Designing a minibinder against a DUF4097 domain-containing protein

The surface this binder covers is a row of beta strands and the loops beside them, rich in glycine and threonine and dotted with acidic side chains, with a short helix to one side. It belongs to the target, a DUF4097 domain-containing protein from Brachyspira hyodysenteriae.

Target sequence: MKKIIIILLSIIYFNQIYSQTSNLISKELLKFNNIKSISVLADIGNIEVKKSDKNLIYIENVIYDWIKTENNDGVLKISYKVPNPQSIKNMNTSKHKIIVMVSDNIKENHFNAGTCNLIIYDFNCNNLFLSSGTGNININNVNTDSLIIEAGTGKVNANNLKVNNNTEIHIGTGDITLNCEVYNKIFLEGDTGNVTMNINGNKNDYSVNGESFVRKIFVNGEITKSEFFEYEFRNSGRIKPNRDMIKQYNNTKNIINIDGSIGNIYINFKK

The starting design, a helical minibinder of 72 residues: VTYEDLERAAEAYREGERGAMRRLYKAVKRYLRERGVESPSAEVFLDVMYLLLVRPGSPFDEEEVRAIIRSA

Every structure and every shift in binding here comes from computation, not measurement. Each step mutates the running best, which at first is the starting design.

Step 1. Is the Y25S variant expected to be a weaker or stronger partner for the target?

Prediction: Much weaker, it appears. Tyr25, on the binder's second helix, lies against the target's Gly152, Gly172, Thr173 and Asp191 and hydrogen-bonds to the last two. With serine, no reliable complex emerges. Glycines leave backbone exposed for a flat ring to cover, and serine is probably too short to do so.

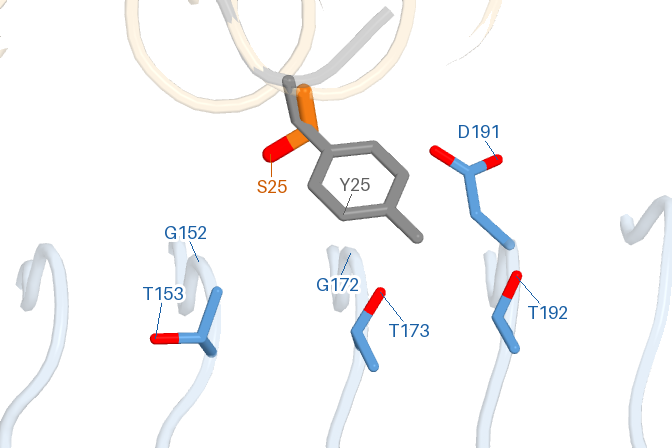
Y25S, with the old side chain gray, the new one orange and target residues, including Gly172, Thr173 and Asp191, blue. The close-ups each come from a single predicted structure, whose polar contacts are dashed; only those that persist from model to model count as bonds in the text.

Step 2. Give me a call on F45R/L53R: keep, cut, or indifferent?

Prediction: Cut; modelled binding worsens sharply. On the binder's third helix, Phe45 rests on target Thr153 and Leu53 on target Gly133. The variant cannot be placed with confidence. Burying charges at these uncharged spots may be costly, but neither arginine can be blamed alone.

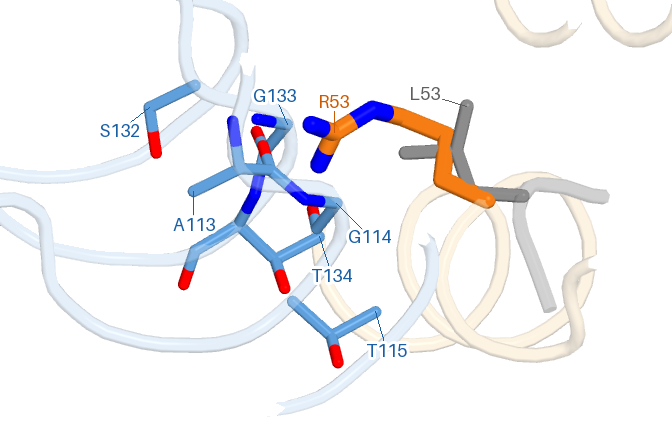
L53R, with the variant laid onto the earlier design's pose, near target Gly114, Thr115 and Gly133.

Step 3. Does the L46R variant gain or lose predicted affinity for the target?

Prediction: It gains a great deal and becomes the running best. Leu46, on the binder's third helix, only grazes target Thr134 and Thr153, whereas arginine settles against Thr134. Binder Leu53 also picks up target Thr115. A long side chain with a polar tip plausibly suits these threonines better than leucine does.

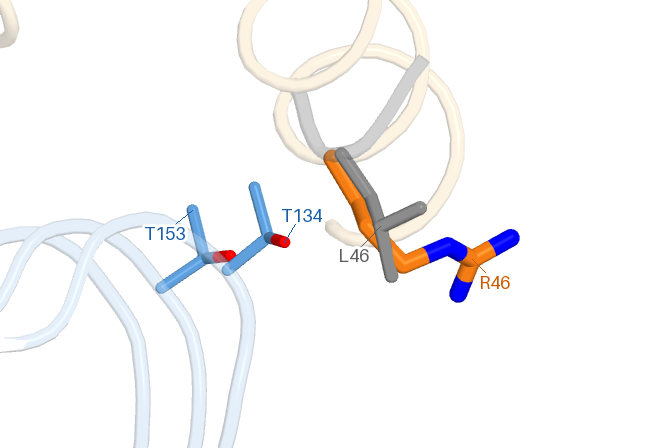
L46R beside target Thr134 and Thr153.

Step 4. Should we expect Y25R/Y50S to make a weaker or stronger partner?

Prediction: Weaker, it appears, so it is dropped. Binder Arg25 forms a salt bridge with target Asp191 but gives up tyrosine's hydrogen bonds to Thr173 and the Gly172 backbone. Binder Ser50 hardly reaches target Thr115, where Tyr50 rests. Either loss could be responsible.

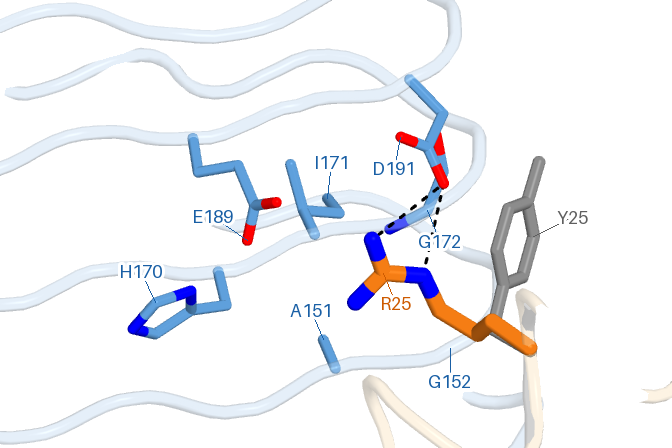
Y25R among target Gly152, Ile171, Gly172 and Asp191.

Step 5. What is your call on Y13Q/M21Y: keep, cut, or indifferent?

Prediction: Cut; computed binding is far worse. In the running best, binder Tyr13 hydrogen-bonds to target Asn112 and the backbone of Ser132 and Gly133, while binder Met21 fits against target Gly133, Glu150, Ala151 and Gly152. The variant has no dependable pose. A rigid ring may not fit where flexible methionine does, though the pair leaves the cause open.

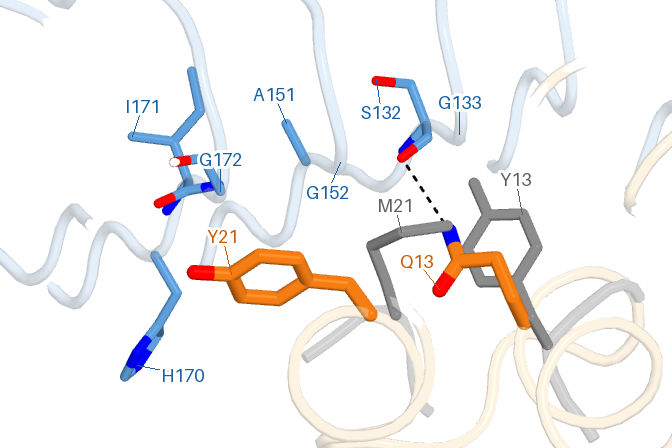
Y13Q/M21Y near target Ser132, Gly133, Ala151 and Gly152.

Step 6. Can you tell me whether F45M gains or loses modelled affinity?

Prediction: Neither; it is about unchanged, and the running best stands. By now binder Phe45 only skims target Thr153 and Thr173, and methionine does the same. Trading hydrophobic side chains at so loose a contact seems to matter little.

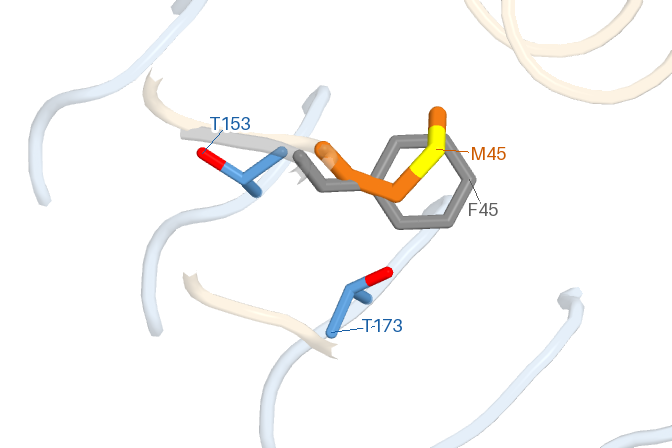
F45M beside target Thr153 and Thr173.

Step 7. Is Y13S/R14I predicted to be a weaker or stronger partner?

Prediction: Apparently neither, and it is not kept. Binder Ser13 loses the tyrosine side chain's contacts but retains the backbone hydrogen bond to target Asn112. Binder Ile14 gives up a salt bridge to target Asp43, yet leans on target Lys81 without arginine's repelling charge. Losses and gains may cancel, or these side chains may contribute little.

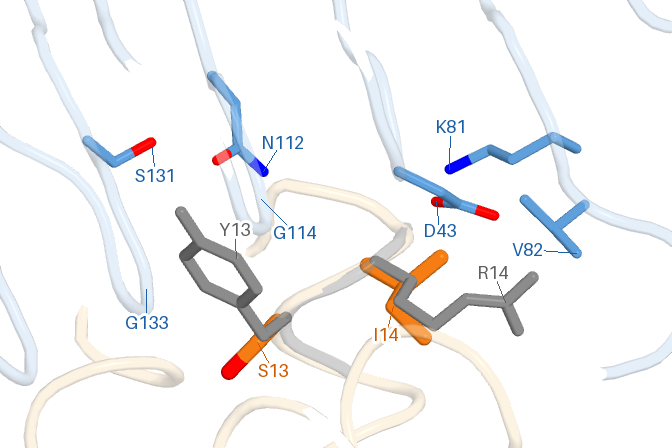
Y13S/R14I with target Asp43, Lys81 and Asn112.

Step 8. Keep, cut, or indifferent on Y13V/Y25R?

Prediction: Cut; expected binding falls steeply. Binder Val13 holds only the backbone bond to target Asn112. Binder Arg25 bridges to target Glu189 and Asp191 but loses Thr173, and binder Arg14 loses its bridge to target Asp43. Arg25 is shared with step 4, which makes it the suspect, though it is not isolated.

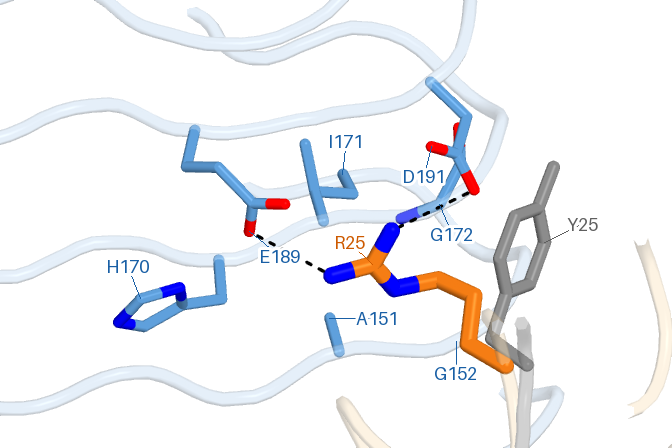
Y25R with target Ile171, Gly172, Glu189 and Asp191.

Step 9. Does R55G/F60K gain or lose computed affinity?

Prediction: It gains, and both mutations join L46R in the running best. Glycine at binder loop position 55 gives up arginine's contact with target Pro85, while neighbouring binder Pro56 now meets target Pro83. Binder position 60, on the fourth helix, makes no lasting contact before or after. Glycine may let the loop settle differently, but the credit belongs to the pair.

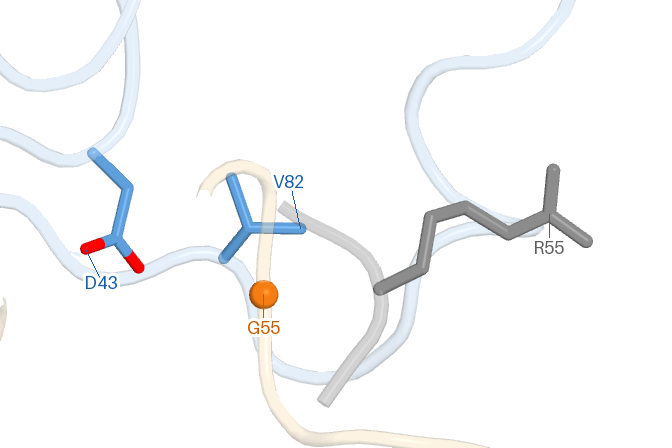
R55G, with the old binder laid onto the new pose, near target Asp43 and Val82.

Step 10. Would you expect a weaker or stronger partner from M21R/L53F?

Prediction: Far weaker, it appears, and it is set aside. Binder Met21 lies along target Glu150, Ala151 and Gly152, and binder Leu53 against target Gly133. The variant yields no trustworthy placement. So near the target's backbone, there may be little room for a charged group or a bulky ring.

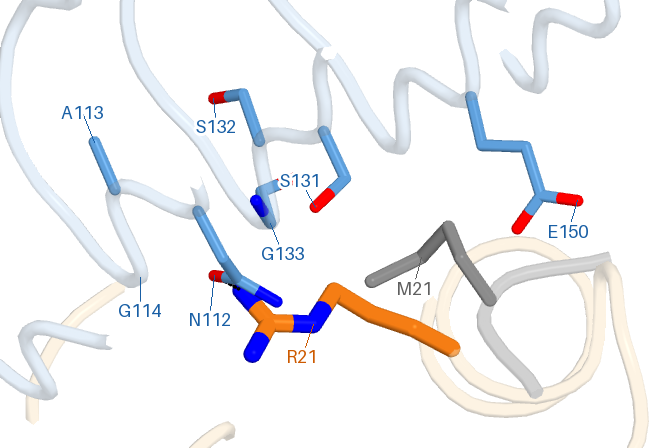
M21R near target Ser132, Gly133 and Glu150.

Step 11. Give me a call on R14Y/Y25S: keep, cut, or indifferent?

Prediction: Cut; modelled binding worsens greatly. Binder Tyr14 finds target Asp43, but binder Ser25 scarcely reaches target Gly152 and Gly172, and the old ring's hydrogen bonds vanish. Binder Tyr13 also loses its bonds to target Asn112. Binder Lys29 takes up bonds to target Gly172 and Thr173, apparently without making up the difference. The result agrees with Y25S alone.

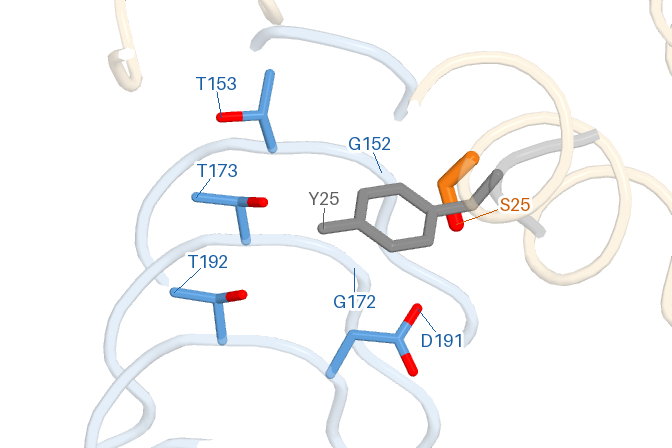
Y25S facing target Gly152, Gly172, Thr173 and Asp191.

Step 12. Does predicted affinity rise or fall with D61T?

Prediction: Neither; it stays about level, so the binder retains Asp61. That aspartate has no steady partner on the target, and threonine merely brushes target Pro85. Binder Lys60 also comes near the like charge of target Lys89, with no evident net cost.

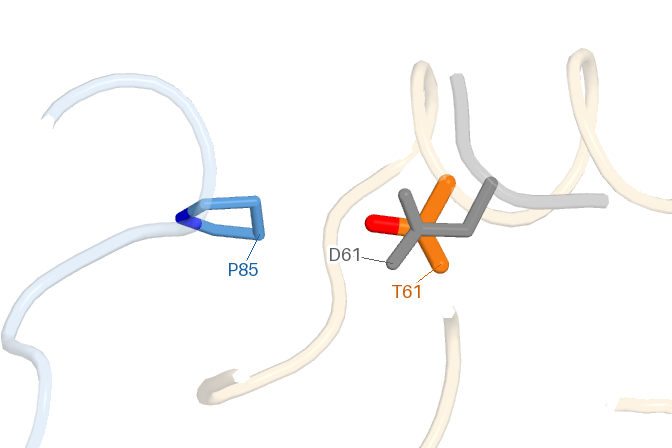
D61T beside target Pro85.

Step 13. Is L53N modelled as a weaker or stronger partner?

Prediction: Weaker, it appears, so leucine stays. Binder Leu53 covers target Gly133, whereas asparagine makes only glancing contact with Asp43, Gly114 and Thr115. Binder Tyr13 also loses hydrogen bonds to target Ser131 and Ser132. This single mutation suggests that the spot favors nonpolar cover over an amide with no bonding partner.

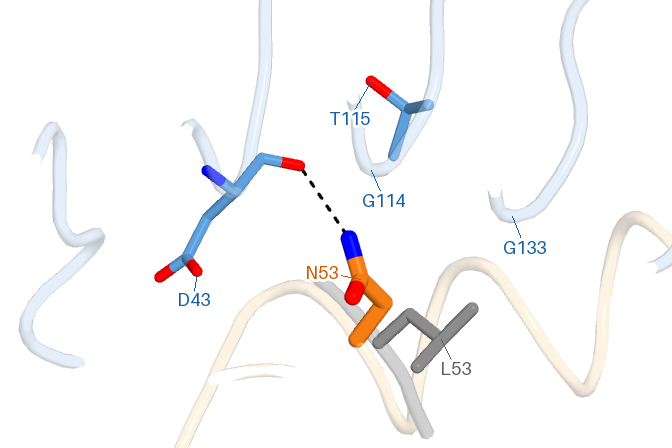
L53N with target Asp43, Gly114, Thr115 and Gly133.

Step 14. How do you call E15K/A42I: keep, cut, or indifferent?

Prediction: Indifferent; computed binding is flat, and neither is carried forward. Binder position 15 stays at the fringe of target Leu41 and Lys81 with either charge. Binder Ile42 reaches target Thr173 more fully than alanine, but the added contact brings the pair no clear benefit.

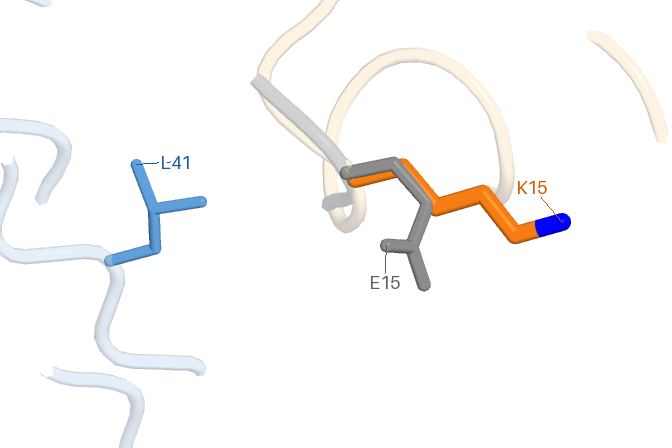
E15K near target Leu41.

Step 15. Can you tell me whether Y13V/D61T gains or loses predicted affinity?

Prediction: It gains, and both enter the running best. Binder Val13 sheds tyrosine's side-chain hydrogen bonds but keeps the backbone bond to target Asn112, and binder Met21 adds a contact with target Ser132. Binder Thr61 again brushes target Pro85. Since D61T alone is flat on this same design, valine probably drives the gain, perhaps with threonine's help. It may let Met21 sit more snugly, although steps 7 and 8 show that a smaller residue here is no guarantee in other company.

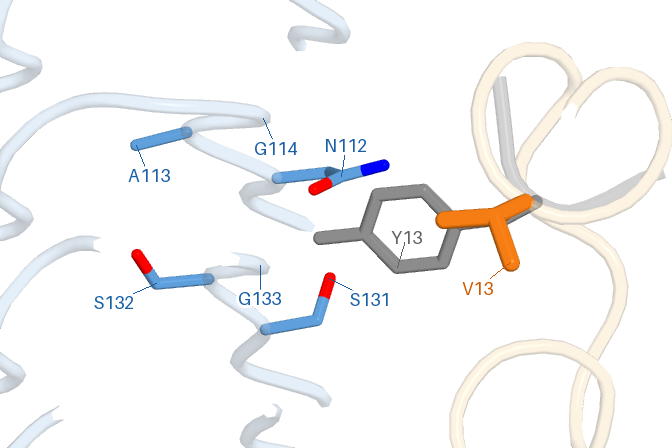
Y13V beside target Asn112, Ser131, Ser132 and Gly133.

Step 16. Is M21R/Y25R expected to be a weaker or stronger partner?

Prediction: Much weaker, it appears, and it is discarded. Binder Met21 and Tyr25 cover the target's Gly133, Gly152 and Gly172, and with both replaced no convincing complex forms. Target Glu150 and Asp191 offer opposite charge, but shape seems to count for more here.

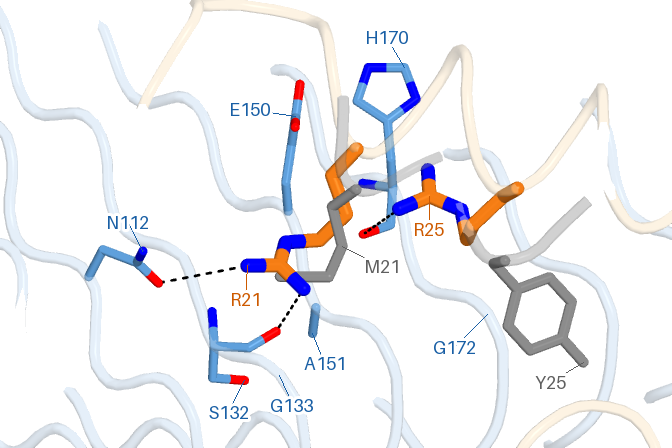
M21R/Y25R among target Gly133, Glu150, His170 and Gly172.

Step 17. Keep, cut, or indifferent on K29M/F45M?

Prediction: Indifferent; modelled binding hardly moves, and the running best stands. Binder Met29 loses lysine's salt bridge to target Asp191. Binder Met45 stays loosely near target Thr153, which binder Arg46 now contacts. As F45M is also flat in step 6, that salt bridge seems dispensable.

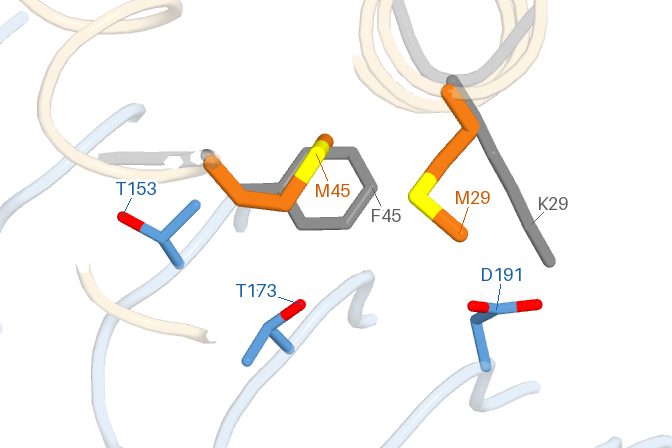
K29M/F45M with target Thr153, Thr173 and Asp191.

The best design of the series carries Y13V/L46R/R55G/F60K/D61T. It is predicted to bind far better than the start, with a confidently modelled interface.

Its sequence: VTYEDLERAAEAVREGERGAMRRLYKAVKRYLRERGVESPSAEVFRDVMYLLLVGPGSPKTEEEVRAIIRSA

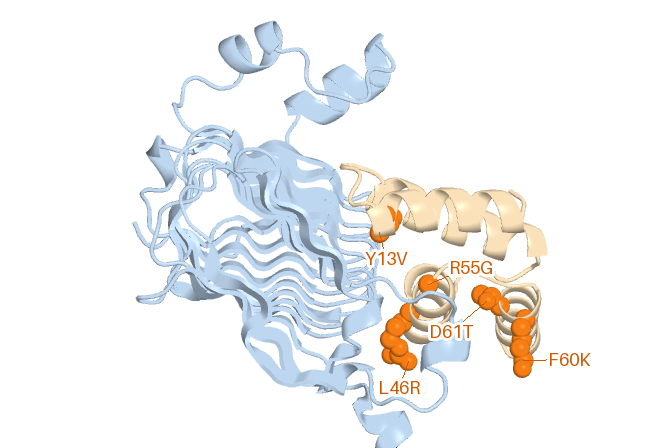
The whole final complex, with the target pale blue, the binder pale orange and side chains that differ from the start as orange spheres.

So what does this target want from a binder? The predictions favor close, uncharged cover for its glycine-rich loops. That means tyrosine at binder position 25, lying on target Gly172 and bonding to Thr173 and Asp191, and leucine at binder position 53, over target Gly133. Flexible methionine at binder position 21 seems to belong with them, though it is only ever changed alongside another residue. Arginine is strongly favored at binder position 46, against target Thr134. On less direct evidence, so is a compact valine at binder position 13, in the company of Thr61, though by a smaller margin, and binder Gly55 and Lys60 help as a pair.

Binder positions 15, 29, 42, 45 and 61 appear to tolerate some change. The predictions argue against shrinking the binder's Tyr25, making its Leu53 polar, or placing arginine at 21 or 25 simply because the target has acidic residues nearby.